Interviewer: The target is a dinitrogenase iron-molybdenum cofactor biosynthesis protein from Heliobacteriaceae: MAIKVAVASSDGKLVNQHFGHTREFLIFEVDHQGFRFLEKRPVVPHCSCDGAPPPTAKTSVESLTDCRVVLVTRIGDGPQEKLKSLGINCIISYDFIENALNEIVSSEIASS

The starting binder is a nanobody: EVQLVESGGGLVQAGGSLRLSCVASGIIDKDALMAWYRQPPGNERDWVATILRGSTNYADSVKGRFTVSRDNAKNTLYLQMNSLEPEDTATYYCWDFARDIWGQGTLVTVSS

Predicted starting complex, target first:
């Protein structure tokens, strides 16, 4: 059974973005056999203090409701609680995206 | 400013092979996400294959027939296409996630 994993990355190489600062997520589909890239999903950062986001902009949390896992370098307590309430696991990583995804392939999360 | 240029497309009979190249005008990060997409005539652009560091992934429709690779010394991404079918007829595009840039495309026509 495959799950969706959102990765906060600016360089397509590393998990390297804070949940609140990332401008996009890489979305992968992951199961026990491996992973595959699905799409780049742009988001409006929560931590932008310089102006109000557009009224129609989705929050990062709202943009990820179809995901089971989110990989980020950091996340604030508020967004983390929201993700948890939606059944979305948040994993802190600074690793190569490839390595982090392979850990999920091997984990109990991909077994559901 | 980096540009991507695809080449290697053309007319080929079903069962044949083609190798597409995507040459970057600048340095490609050997560990970063790059992908091939295709746009069949009159349809939307579809994902074909992804390379992320040492991992490759393929759409179900091309798995076993297509191989993505890269040559970092030449700043080139390749798509080896074997056992071509008429359904593979499309314009093929190379995509670099980090720069969010696309090539201009190369047309592949597979005749029965």
């Amino acid at each position: 059974m495959a799950i969706k994993v959102a990765v906060a990355s600016s360089d397509g190489k590393l998990v390297n973005q804070h949940f609140g600062h990332t401008r996009e997520f890489l979305i992968f589909e992951v199961d026990h056999q491996g992973f595959r890239f699905l799409e780049k999903r742009p988001v409006v950062p929560h931590c932008s203090c310089d102006g109000a986001p557009p009224p129609t902009a989705k929050t990062s949390v709202e943009s990820l409701t179809d995901c089971r896992v989110v990989l980020v370098t950091r996340i604030g307590d508020g967004p983390q609680e929201k993700l948890k309430s939606l059944g979305i696991n948040c994993i802190i990583s600074y690793d190569f995206i490839e390595n982090a995804l392979n850990e999920i392939v091997s984990s109990e999360i991909a077994s559901s | 400013e980096v540009q991507l240029v695809e080449s290697g497309g053309g007319l080929v009979q079903a069962g044949g092979s083609l190798r597409l190249s995507c040459v970057a005008s600048g340095i490609i990060d050997k560990d970063a996400l790059m992908a091939w997409y295709r746009q069949p005539p009159g349809n939307e652009r579809d994902w074909v294959a992804t390379i992320l560091r040492g991992s490759t992934n393929y759409a179900d429709s091309v798995k076993g027939r297509f191989t993505v690779s890269r040559d970092n010394a030449k700043n080139t991404l390749y798509l080896q296409m074997n056992s071509l079918e008429p359904e593979d007829t499309a314009t093929y595009y190379c995509w670099d996630f980090a720069r969010d840039i696309w090539g201009q495309g190369t047309l592949v026509t597979v005749s029965s």

Where do they meet?

Designer: With each chain numbered sequentially, CDR1 lies against the target's G12, K13 and F96. CDR2 meets F28, F35 to F37, I97 and E98, while CDR3 reaches D11, E24, L26 and K40. All structures and binding effects here are computed, not measured. Each step modifies the template, meaning the best design so far.

Interviewer: The binder's A98, in CDR3, rests against the target's D11. Does A98Y weaken binding?

Designer: Yes, it is predicted to. Tyrosine keeps D11 and also reaches S10, but the ring may be awkward to fit against this polar loop.

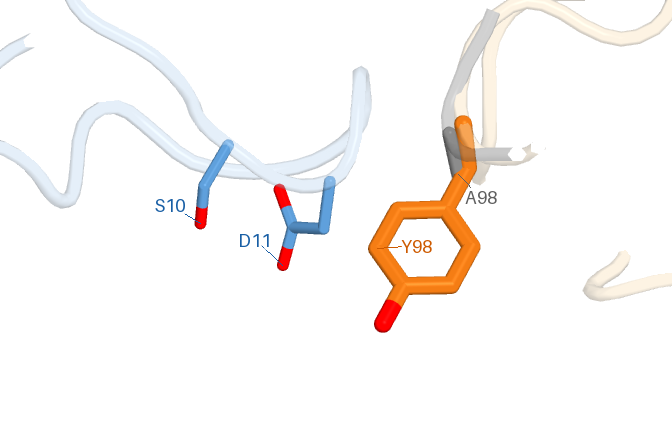
A98Y beside the target's S10 and D11, with the old side chain gray, the new one orange and target residues blue. Here and below, any dashes link polar atoms that lie close in one sampled model; only those that persist from model to model count as bonds in the text.

Interviewer: W95, also in CDR3, contacts the target's F37 and K40. Should W95Y be considered a gain-of-binding variant?

Designer: No, it loses predicted binding. Tyrosine hydrogen-bonds to K40 but leaves F37, and the binder's F97 shifts toward F37, away from D11, G12 and L26. The new bond probably cannot repay the lost packing.

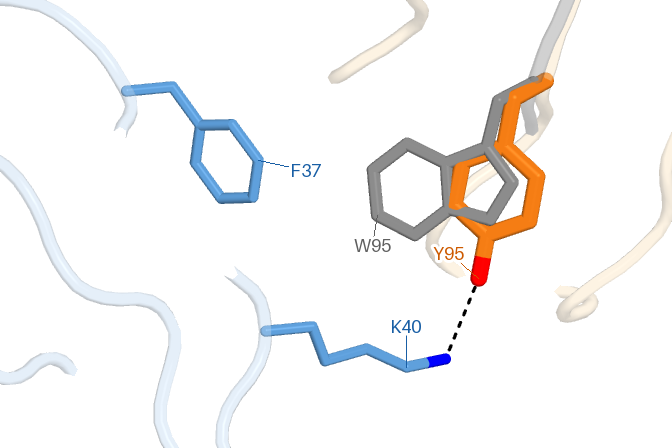
W95Y with the target's F37 and K40.

Interviewer: L33 in CDR1 touches the target's G12 and F37, and its backbone hydrogen-bonds to that of G12. How does L33I affect the favourability of binding?

Designer: It goes down sharply in the prediction, with no reliable bound arrangement. Isoleucine branches closer to the backbone, which may disturb the close approach to G12.

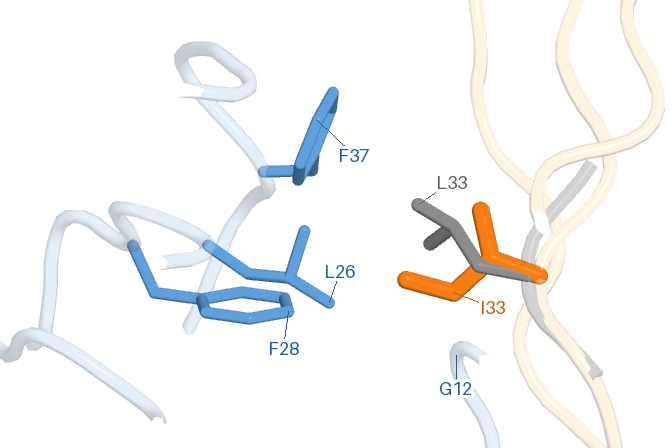
L33I with the target's G12, L26, F28 and F37.

Interviewer: L52 in CDR2 sits among the target's F28, F35, I97 and E98. Does L52R reduce affinity?

Designer: Yes, predicted affinity falls greatly, and the binder has no clear placement. Despite E98 nearby, this patch is mostly hydrophobic and probably cannot house a long, charged side chain.

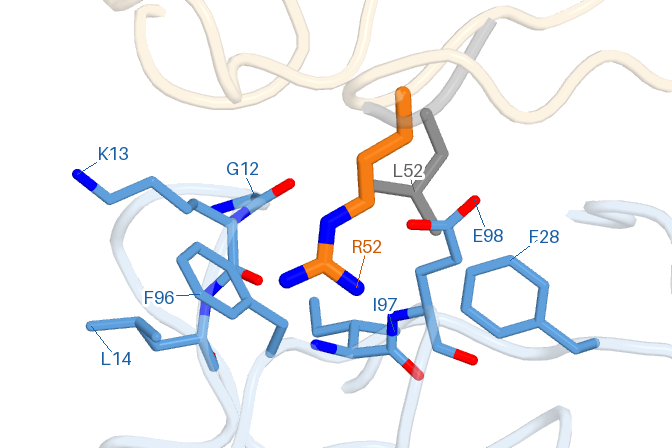
L52R, laid onto the earlier pose, among target residues including F28, F96, I97 and E98.

Interviewer: A32 in CDR1 only grazes the target's D11, G12 and K13. With A32V, is binding tightened or loosened?

Designer: Much loosened, by the look of the model, which gives no dependable complex. There may be no room for two more methyl groups beside that loop.

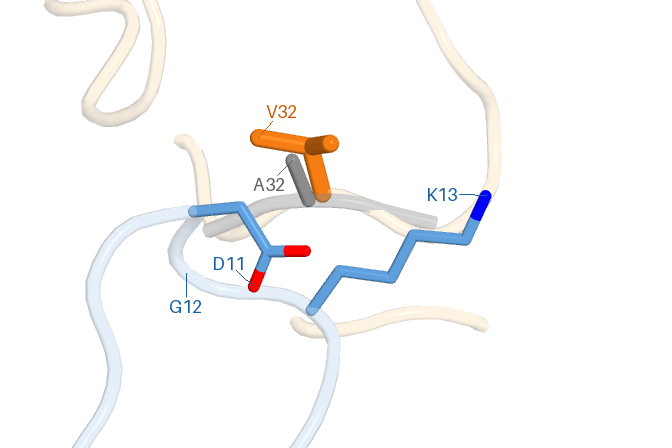
A32V with the target's D11, G12 and K13.

Interviewer: Its neighbour D31 lies against the target's K13 and F96. Does D31Y weaken binding?

Designer: Yes, severely in the prediction, leaving the docking uncertain. A bulky ring may not fit there, and it removes a negative charge near K13.

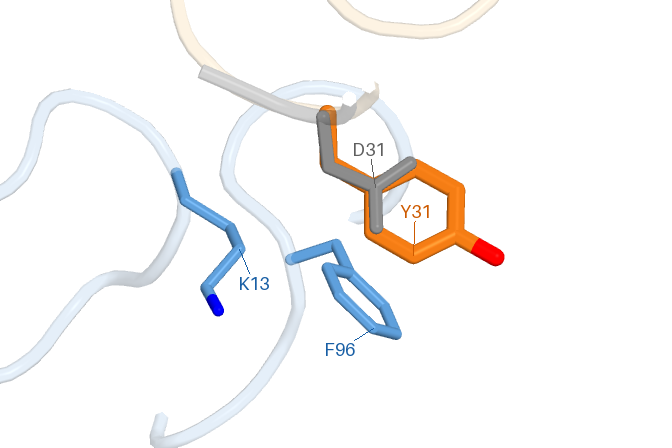
D31Y with the target's K13 and F96.

Interviewer: Back to L52 and its mostly hydrophobic patch. Is L52P a gain-of-binding variant?

Designer: No, the computed loss is large, with no trustworthy pose. Proline is nonpolar, but it restricts the backbone and lacks an amide hydrogen, so it could distort CDR2.

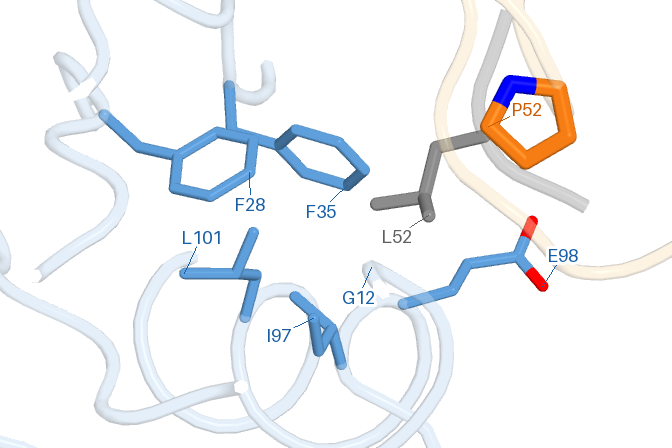
L52P, laid onto the earlier pose, among target residues including F28, F35, I97 and E98.

Interviewer: Next come D31E and S55R together. D31 touches the target's K13 and F96; S55 in CDR2 touches F35 and hydrogen-bonds to E98 through both backbone and side chain. What happens to favourability?

Designer: It drops steeply in the model, and no convincing complex emerges. Glutamate may be too long, or arginine may disrupt the bonds to E98, but this step cannot separate them.

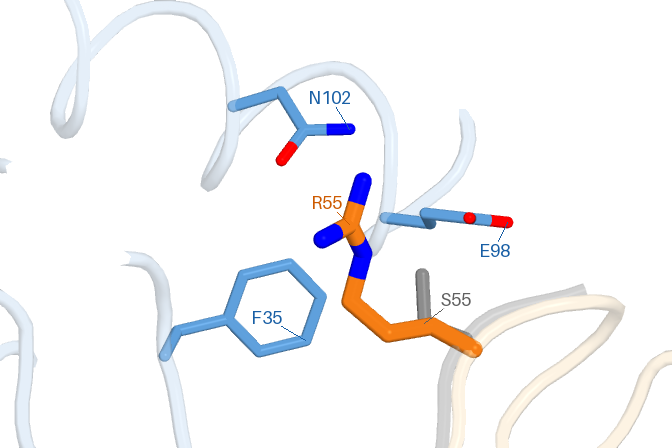
S55R, one of the two substitutions, with the target's F35, E98 and N102.

Interviewer: N57 in CDR2 hydrogen-bonds to the backbone of the target's F35 and rests on R36. Does N57D reduce affinity?

Designer: No, it raises predicted affinity greatly and joins the template. Aspartate gives up the F35 bond but forms a salt bridge with R36, and the binder's Y58 gains a backbone hydrogen bond to that arginine. Adding a complementary charge with almost no change in shape is the likely benefit.

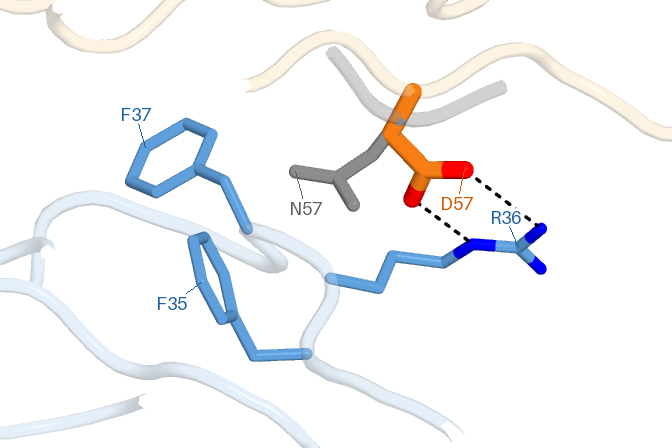
N57D with the target's F35, R36 and F37.

Interviewer: F97 in CDR3 spans the target's D11, G12, E24, L26 and K40. Does F97I tighten or loosen binding?

Designer: It tightens it, by the look of the prediction, and is carried forward. Isoleucine contacts F37 and K40, with a backbone hydrogen bond to K40. The binder's W95 leaves F37, and its D60 loses a salt bridge with R36. Perhaps a compact side chain against F37 suits better than a ring among acidic residues.

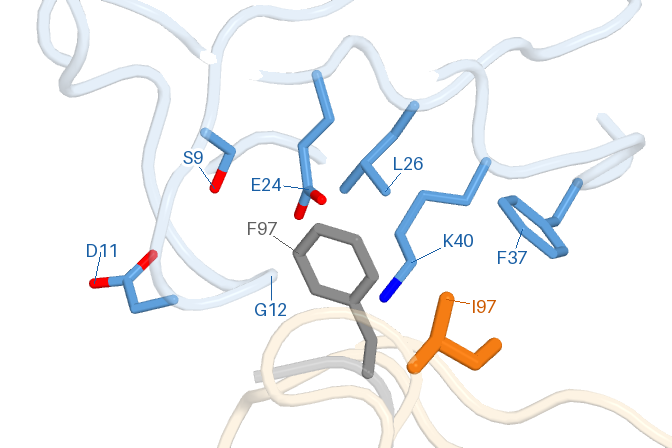
F97I among target residues including D11, E24, L26, F37 and K40.

Interviewer: D100 in CDR3 forms a salt bridge with the target's K40. Does D100N weaken binding?

Designer: No, predicted binding looks about the same, so the template keeps aspartate. Asparagine hardly reaches K40, which suggests that this salt bridge contributes little.

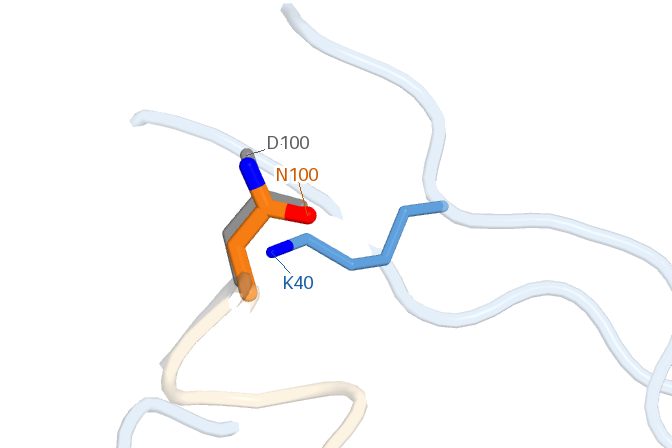
D100N with the target's K40.

Interviewer: Now D29T with R99Y. D29 in CDR1 forms a salt bridge with the target's K13 but sits near the like-charged D11, while R99 in CDR3 has no lasting target contact. Is this a gain-of-binding variant?

Designer: Yes, it gains predicted binding, and both substitutions enter the template. T29 makes no persistent contact, and Y99 rests on D11. The backbones of the binder's I28 and K30 now hydrogen-bond to K13, and A32 settles against it. Relieved repulsion, new packing or both could be responsible.

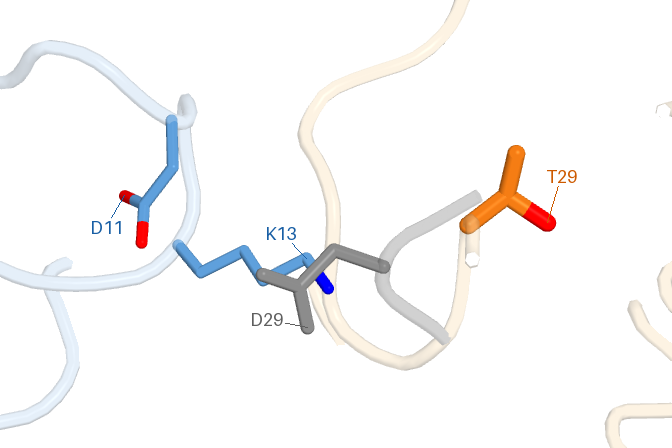
D29T, one of the two substitutions, with the target's D11 and K13.

Interviewer: L33 now contacts the target's G12, L26, F28 and F37, and R53 in CDR2 lies against F96 and forms a salt bridge with E98. How do L33N and R53V together affect favourability?

Designer: It goes far down in the prediction, with no well-defined pose. Asparagine puts a polar group in a hydrophobic patch, and valine cannot make the salt bridge. Either or both could matter.

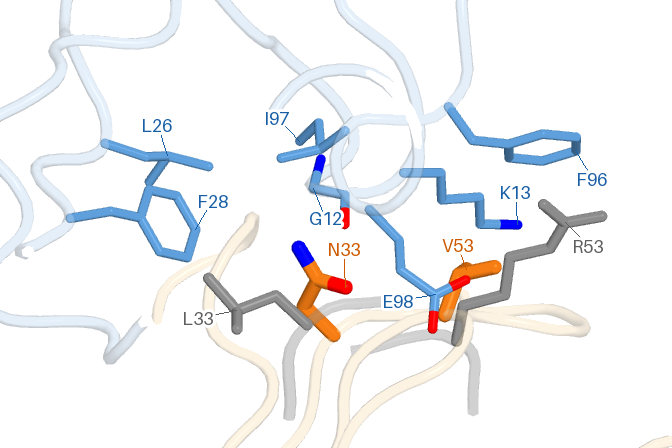
L33N and R53V, laid onto the earlier pose, among target residues including G12, L26, F28, F96 and E98.

Interviewer: The binder's I97 touches the target's F37, and its backbone bonds to K40. Does the reversion I97F reduce affinity?

Designer: Yes, predicted affinity falls. The ring returns to D11, G12, E24, L26 and K40, and the backbone bond survives. Some contacts appear elsewhere, but the binder's I28 loses its bond to K13, and D31 leaves K13 and F96. The ring may be unsettling CDR1.

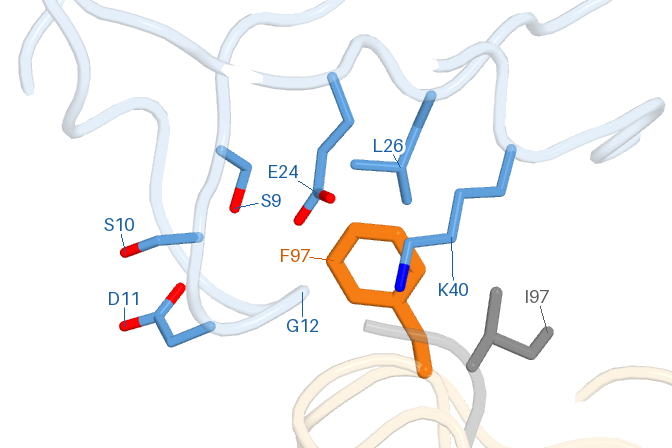
I97F among target residues including D11, G12, E24, L26 and K40.

Interviewer: L52 still contacts the target's F28, F35, I97 and E98. Is binding tightened or loosened by L52F?

Designer: Greatly loosened, according to the model. Phenylalanine touches the same four residues, but the binder's L33 loses its packing against G12 and L26, and D31 leaves K13. The extra bulk probably pushes CDR1 away.

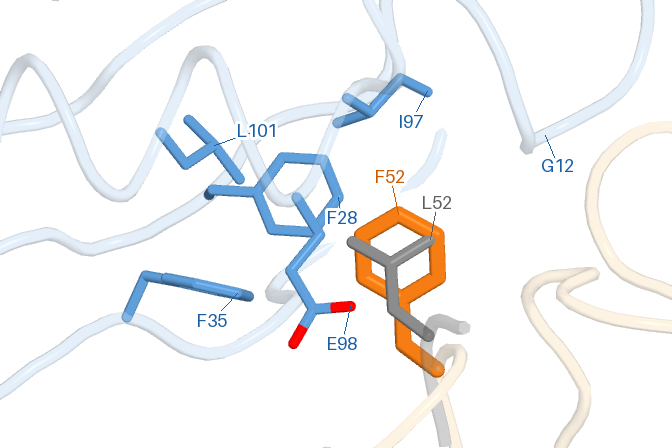
L52F among target residues including F28, F35, I97 and E98.

Interviewer: From the same leucine and the same four contacts, does L52V weaken binding?

Designer: No, computed binding looks essentially unaffected, and leucine stays. Valine retains only F35, so the position seems to tolerate a smaller aliphatic side chain better than bulk, charge or a constrained backbone.

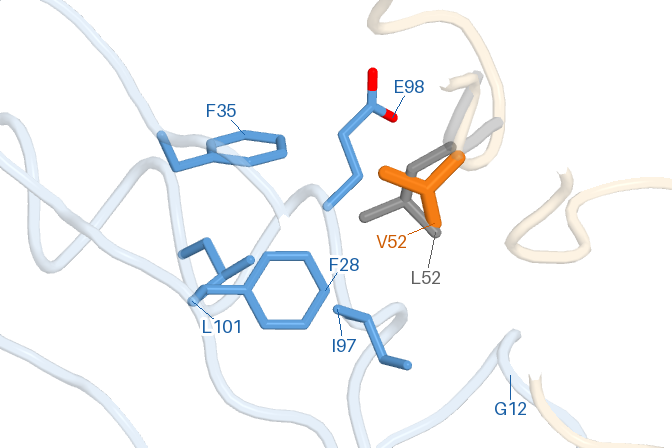
L52V among target residues including F28, F35, I97 and E98.

Interviewer: D31 still lies against the target's K13 and F96. Should D31K be considered a gain-of-binding variant?

Designer: No, it is predicted to lose a great deal. Lysine keeps only F96, while the binder's K30 loses its bond to K13 and L33 leaves L26. Repulsion from K13 is plausible, though size may matter too, since every replacement tried here is larger than aspartate.

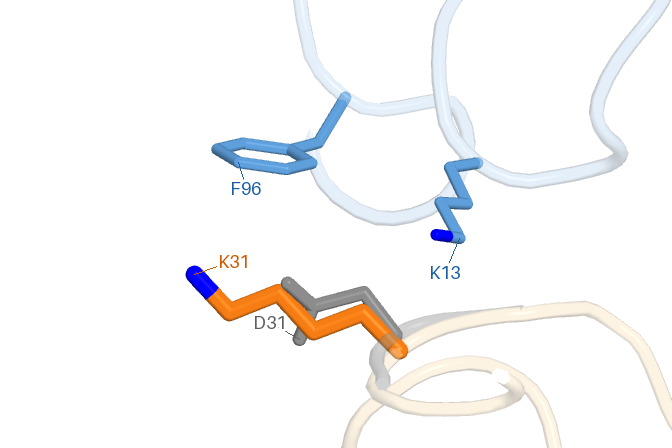
D31K with the target's K13 and F96.

Interviewer: Which design comes out best overall?

Designer: The template carrying D29T, N57D, F97I and R99Y, with a confidently modelled interface and far better predicted binding than the start: EVQLVESGGGLVQAGGSLRLSCVASGIITKDALMAWYRQPPGNERDWVATILRGSTDYADSVKGRFTVSRDNAKNTLYLQMNSLEPEDTATYYCWDIAYDIWGQGTLVTVSS

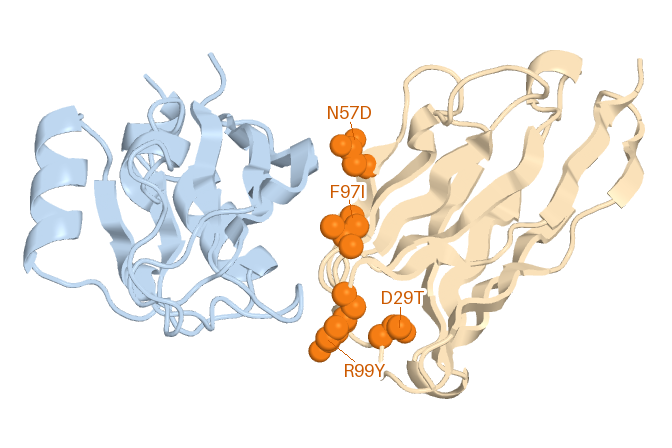
The final complex, with the target pale blue, the binder pale orange and the side chains that differ from the start as orange spheres.

Interviewer: What does this target want from a binder?

Designer: The predictions favor aliphatic side chains of the right shape on its hydrophobic surface: leucine at binder position 33, leucine or valine at 52, and isoleucine over phenylalanine at 97. They favor aspartate at 57, opposite the target's R36, and at 31, beside K13. The best design also keeps R53 and S55 on the target's E98, bonds its backbone to G12, K13 and K40, and pairs T29 with Y99, though those features are not tested singly.

Alanine is preferred at binder positions 32 and 98, and tryptophan over tyrosine at 95, while the charge at 100 seems dispensable. The predictions argue against enlarging 31 or 32, branching near the backbone at 33, and placing an aromatic ring, a positive charge or proline at 52.